The target is a FIST domain-containing protein from Halobacteria, or possibly one domain of it: MSADKRAEFLAGERTDDVALFLADSFVSNESIADYGESVPGGTLLIVSGDTGRSVFQKATGMEAMGFAKQAMGTEGDIAADLSAADCPEGDHDVEFIFAFAEEQNEEVGGLYGEGDVIHAYAYCACGTAFSHKWVAGER

The starting design is a 67-residue minibinder: MKLVEIIREKIKKKYGKHYAEIFDYYYEEAKNSGKEIDFKELFEEMYDQSHDPAMREMAEEFIKELN

A model of the two together, with the target as the first chain:
């Protein structure tokens, strides 16, 4: 996986792709690592949306949008590089993160009026799902 | 064009594809439950289940439009 692809995603430039972080402690299938980049604590994949949702379901057993629905009920802090997160329930390890980029949309306002938006969703080893969104490039 | 498709396209254009995909997930859950689809009730559920201000604003807009 190209480092340019990761940088482009984090800058909000790859709105058709998704990002998936899988912690080393969580990953049970080494073939997933071949699609991604090794980062501190795990593997980060930047892939097409269809591929990413399929990999996410295979790795986690969850549907990606069902996970997003669960996670959006709770706010937390997810690292801008998508490789770590702070569980709102305590000092726990994150198992996986799933993220999208959305194009700027001035009609919606708020963050969308300021630039492209990264939506990130994290799952903690304790079972807590949480979300964080920010304007790409401002973190 | 079916009502669901009109709603989805309006969400996509105004709120983006992420919220359109979340709407798809709610719609498919409702279909799979075997209940008749009531879009106002669907958006009320989306409003009640989310703390995301953009999601709640979207849901409120559709609840008002579907009255």
């Amino acid at each position: 996986m190209s480092a340019d692809k990761r940088a482009e995603f984090l800058a909000g430039e790859r709105t058709d792709d998704v990002a998936l972080f899988l912690a080393d402690s969580f990953v049970s299938n080494e073939s997933i690592a071949d699609y991604g980049e090794s980062v501190p604590g795990g593997t980060l994949l930047i892939v097409s949306g269809d591929t990413g949702r399929s990999v996410f379901q295979k790795a986690t057993g969850m549907e990606a949008m069902g996970f997003a629905k669960q996670a959006m009920g709770t706010e937390g802090d997810i690292a801008a590089d998508l490789s770590a997160a702070d569980c709102p329930e305590g000092d726990h390890d994150v198992e996986f993160i799933f993220a999208f980029a959305e194009e700027q949309n001035e009609e919606v306002g708020g963050l969308y009026g300021e630039g492209d938006v990264i939506h990130a969703y994290a799952y903690c080893a304790c079972g807590t799902a949480f979300s964080h969104k920010w304007v790409a490039g401002e973190r | 064009m079916k009502l669901v498709e009109i709603i989805r396209e309006k969400i996509k254009k105004k709120y983006g594809k992420h919220y359109a995909e979340i709407f798809d997930y709610y719609y498919e859950e409702a279909k799979n439950s075997g209940k008749e689809i009531d879009f106002k009730e669907l958006f009320e559920e989306m409003y009640d289940q989310s703390h995301d201000p953009a999601m709640r604003e979207m849901a409120e807009e559709f609840i008002k439009e579907l009255n």

The site on the target includes helical residues such as R53, M65, A68, K69, M72 and Y112, the strand residues F100, E102, H119, Y121 and K133, and loop residues such as D16, E63, N105 and V108. All structures and binding outcomes here come from computation, not experiment. Each mutant is compared with the parent sequence, the best design so far. At first that is the starting design, which cannot be placed reliably on the target.

What does Q49N, in the binder's third helix, do? It leaves the score about the same. Neither amide gives a dependable pose, so there are no contacts to compare.

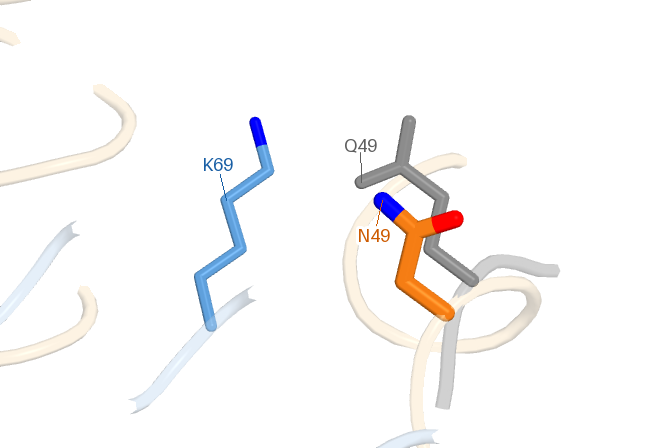
Binder mutation Q49N is shown with target K69, with the old side chain gray, the new one orange and the target blue. In every panel, a dashed line is a polar contact in that particular model; some don't hold up in repeat predictions, and the text doesn't count them.

What about S50T, in the adjoining loop? This mutant ties with the parent sequence. The extra methyl group leaves the binder's placement unresolved.

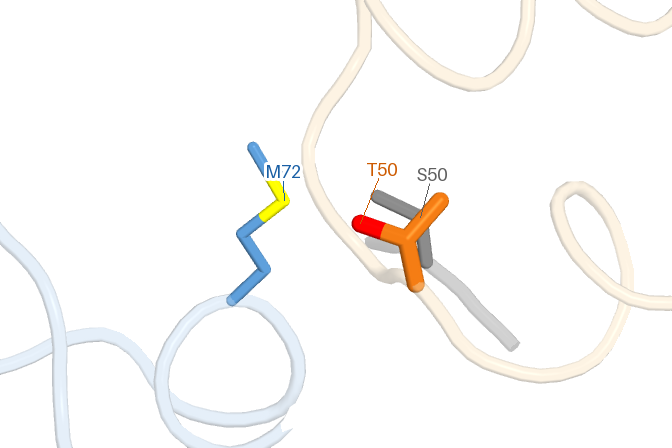
Binder mutation S50T is shown with target M72.

How do H18F in helix 2 and Q49G in helix 3 fare together? The score hardly moves. The pose is still uncertain, and neither mutation is kept.

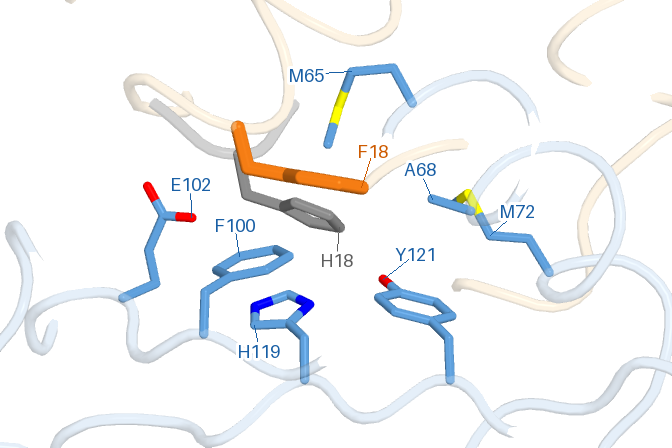
H18F appears with target residues including M65, F100 and Y121.

What follows from K14Y in helix 1, I22A and E29Q in helix 2, and Q49S in helix 3? The mutant is inferior by the score. Without a trustworthy pose, contacts cannot say why, and the starting design remains the parent sequence.

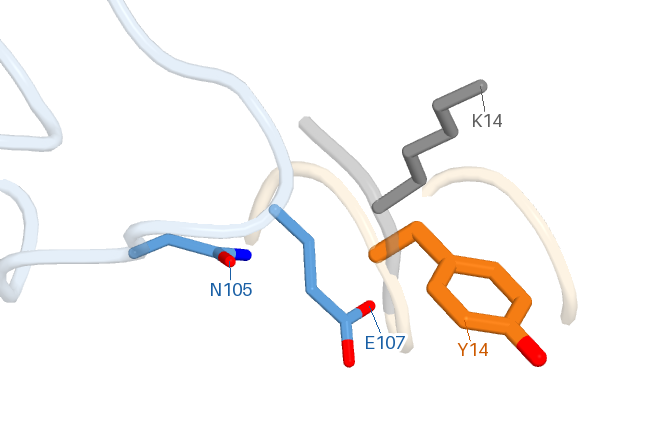
K14Y appears with target N105 and E107.

What happens with H51A, in the loop before helix 4, and P53D, in that helix? By the score this mutant is far superior, and it becomes the parent sequence. The binder now has a defined pose: its A51 makes a backbone-to-backbone hydrogen bond with target M72, and its D53 forms a salt bridge with target K133. The new negative charge may anchor this segment, and removing proline may let the backbone adjust, but neither mutation can be credited alone.

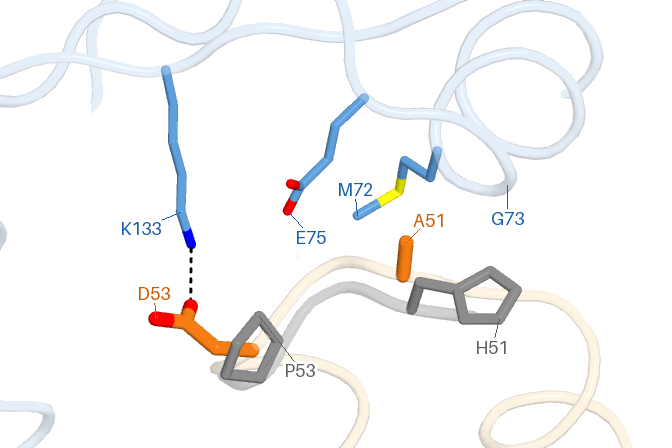
H51A and P53D are drawn with target M72, G73, E75 and K133.

How does the binder respond to Y15L in helix 1 with S50I in the loop? The result is far inferior by the score and is discarded. Binder Y15 rested against target V108, and binder S50 grazed target M72 and G73; now the pose dissolves into uncertainty. Either the lost aromatic ring or a bulky, branched residue in the loop could be responsible.

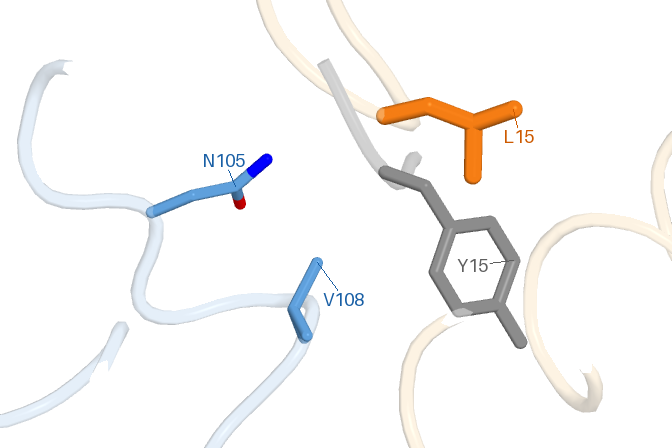
Y15L is drawn with target N105 and V108.

What comes of G16Q, in the loop before helix 2, and Y19Q, within that helix? This pair is inferior by the score and is dropped. Binder Y19 hydrogen-bonded to target Y112 and K133 and lay against target Y112 and H119, whereas its replacement makes no lasting contact. Binder Q16 does reach target E102 and Y112, but the salt bridge from binder K17 to target D16 disappears. The new contacts probably cannot replace a tyrosine that supplies both a ring and a hydroxyl.

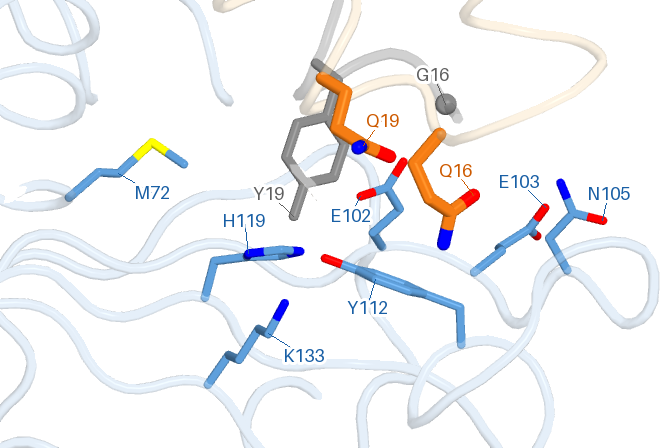
G16Q and Y19Q appear with target residues including E102, Y112, H119 and K133.

What if E45P in helix 3 accompanies E57H in helix 4? The score marks the mutant as far inferior, so the parent sequence stands. Binder E45 and E57 only brushed target K69 and V108, respectively, yet the reliable pose is lost. Proline may disrupt helix 3, though its effect is not isolated.

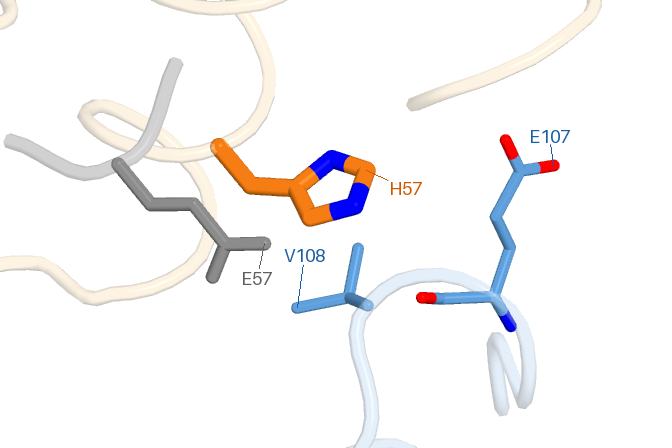
E57H is shown with target E107 and V108.

Where do H18F in helix 2 and E57R in helix 4 lead? They give a mutant that is superior by the score, and both carry forward. Binder F18 gives up histidine's hydrogen bond to target Y121, stays against target M65 and F100, and reaches target A68 and M72, a greasy patch that plausibly suits phenylalanine. Binder R57 hydrogen-bonds to the backbone of target V108, a residue the glutamate merely skimmed. Either could supply the gain. H18F with Q49G made no difference earlier, perhaps because that binder had no settled pose.

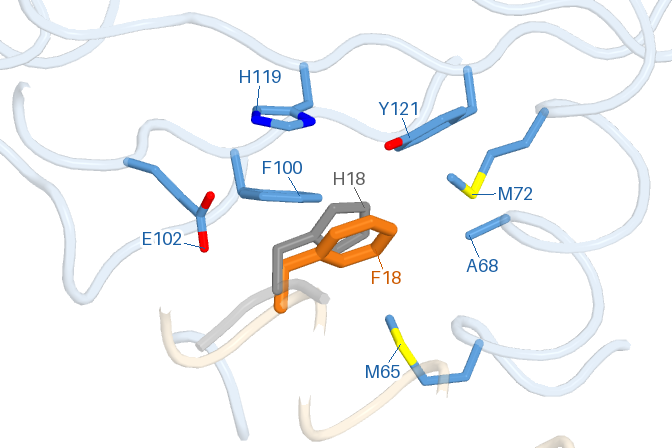
H18F is shown with target residues including M65, A68, M72 and F100.

What is the effect of F18K in helix 2, Q49L in helix 3, and the loop mutations K35E and S50T? The combination is far inferior by the score and is set aside. The binder can no longer be placed with confidence. Putting a charge where binder F18 met hydrophobic side chains is a likely cause, although the other mutations may contribute.

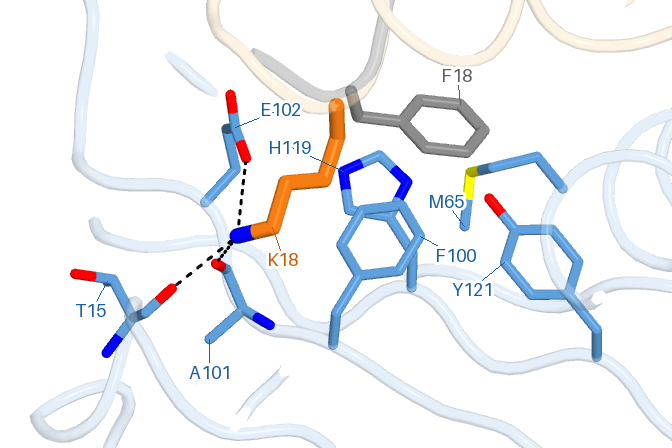
F18K appears with target residues including M65, F100 and E102.

How does Y15L in helix 1 do alongside Q49R in helix 3? It proves far inferior by the score, and neither mutation stays. Binder L15 keeps tyrosine's contact with target V108, but binder R49 brings a positive charge close to target K69, which glutamine touched only lightly. Repulsion is a reasonable inference. However, both mutants containing Y15L fare badly, so leucine may share the blame.

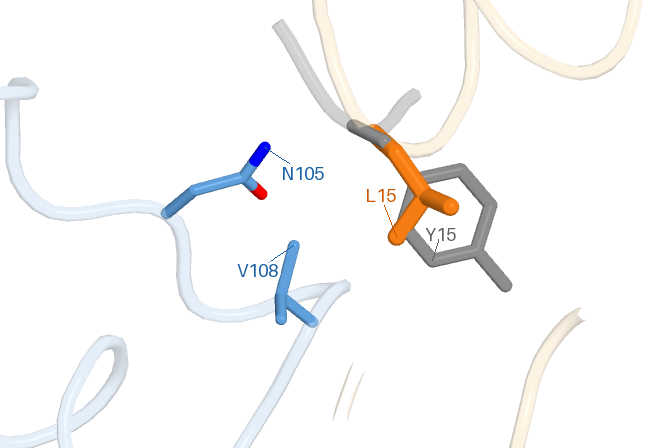
Y15L is shown with target N105 and V108.

What does A54V, in helix 4, do on its own? It is superior by the score and joins the parent sequence. Alanine scarcely reached target V108 and Y112, while valine nestles against both, suggesting that its extra methyl groups fill a hydrophobic gap. Elsewhere, binder F18 gains contact with target H119, and binder K17 gains a backbone hydrogen bond to target E102.

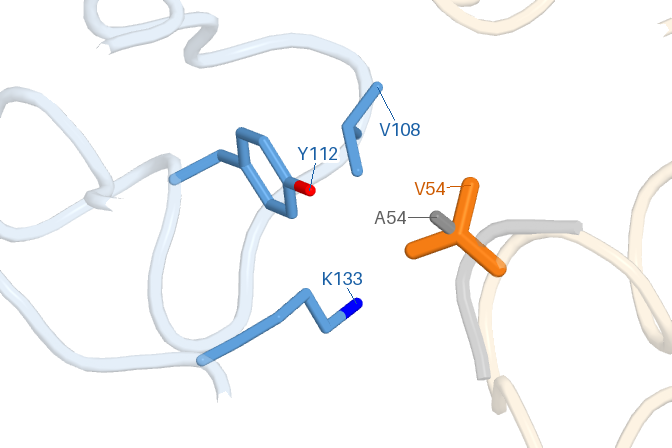
A54V is drawn with target V108, Y112 and K133.

What results from I22M and D24Y in helix 2, Q49N in helix 3 and M55L in helix 4? The score rates this mutant superior, and all four are kept. Binder M22 retains isoleucine's contacts with target K69 and M72 and extends to target M65 and A68, while binder Y25 gains a hydrogen bond to target E63. Binder L55 meets target M72 as methionine did, binder N49 stays peripheral, and binder position 24 has no stable contact before or after. The longer, flexible M22 is an appealing explanation, but it is not tested alone.

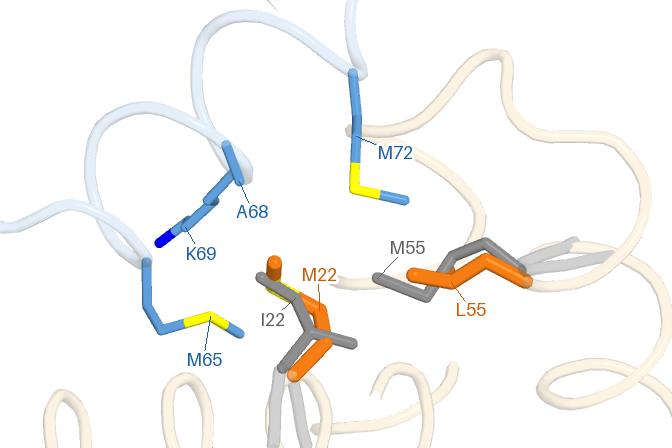
I22M and M55L appear with target M65, A68, K69 and M72.

And E21Y, in helix 2? By the score it is far inferior, and glutamate stays. Tyrosine still contacts target M65 and hydrogen-bonds to target R53, but cannot reproduce glutamate's salt bridge to that arginine. Binder E29 also loses its salt bridge to target K69, and binder A51 its backbone bond to target M72. The charge seems to matter, and the larger ring may shift the whole binder.

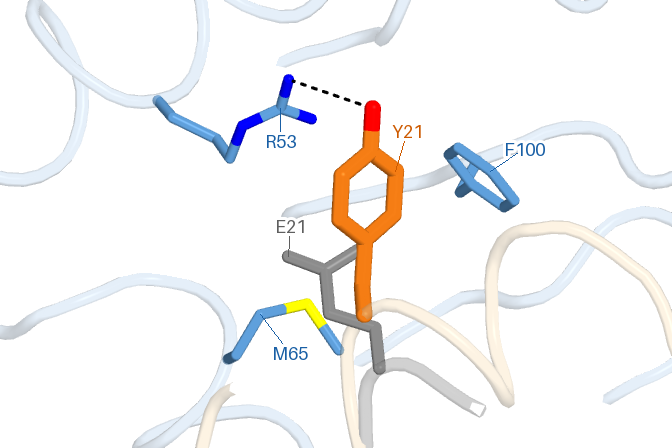
E21Y is shown with target R53, M65 and F100.

What do F18H and Y25I, both in helix 2, bring? They make the design far inferior by the score and are not retained. Binder H18 regains the hydrogen bond to target Y121 but loses phenylalanine's contacts with target M65, A68, M72 and H119. Binder I25 still meets target M65 and K69, but lacks tyrosine's contact with target G66 and hydrogen bond to target E63. Together they appear to cover the target's helical face less well.

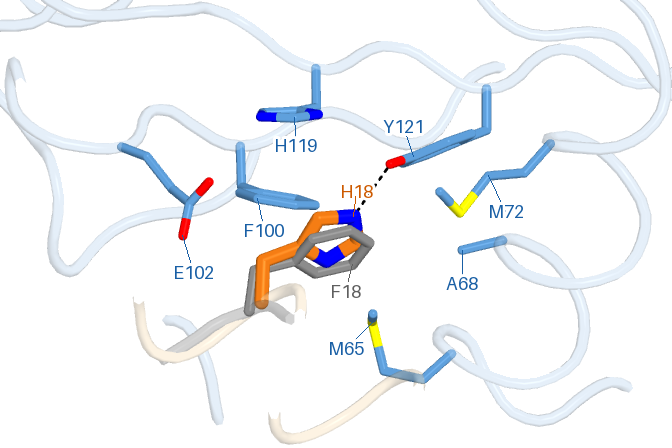
F18H appears with target residues including M65, M72, F100 and Y121.

How does V4P in helix 1 combine with A51K in the loop before helix 4? The mutant scores about level with the parent sequence, which stays. Binder position 4 has no persistent target contact either way. Binder K51 preserves the backbone bond to target M72, which needs no particular side chain, and adds contact with target G73 and E75. Losing the salt bridge between binder E21 and target R53 may offset that gain.

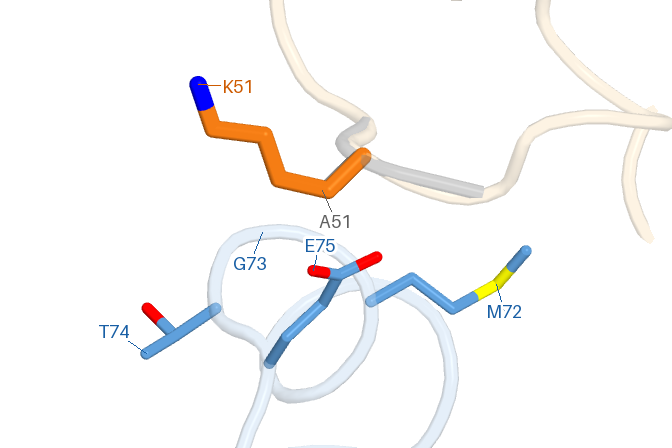
A51K is drawn with target M72, G73, T74 and E75.

The best design carries H18F, I22M, D24Y, Q49N, H51A, P53D, A54V, M55L and E57R. It is far superior to the start by the score, and its interface is predicted with confidence: MKLVEIIREKIKKKYGKFYAEMFYYYYEEAKNSGKEIDFKELFEEMYDNSADDVLRRMAEEFIKELN

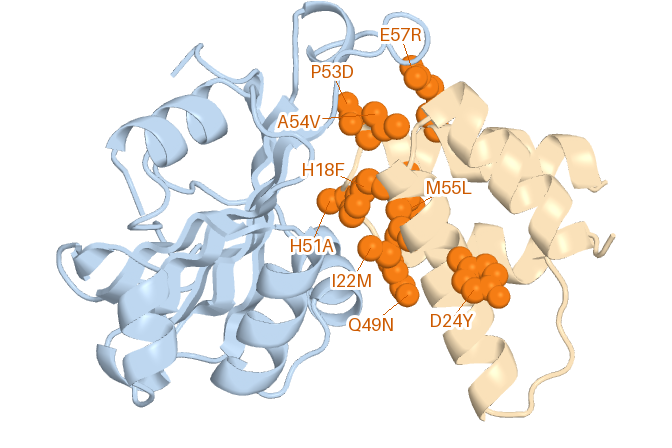
The final complex shows the target in pale blue and the binder in pale orange, with side chains that differ from the start as orange spheres.

The predictions favor a binder whose second helix covers target M65, A68, M72 and F100 with hydrophobic side chains, here phenylalanine at 18 and methionine at 22. Tyrosines flank them, with binder Y19 hydrogen-bonding to target Y112 and K133, and binder Y25 to target E63. Complementary charges surround this core: binder K17, E21 and E29 pair with target D16, R53 and K69, respectively.

They also favor a second anchor around the start of helix 4. There the binder's backbone at 51 bonds to target M72, and its acidic D52 and D53 meet target K133. Its aliphatic V54 rests against target V108 and Y112, its L55 lies against target M72, and its R57 reaches the backbone of target V108.

The clearest thing to avoid is trading the binder's glutamate at 21 for tyrosine. Less certainly, since these mutations came in groups, the predictions disfavor a polar or charged residue at binder position 18, loss of the tyrosines at 15, 19 or 25, proline at 45, isoleucine at 50, and a positive charge at 49 beside target K69.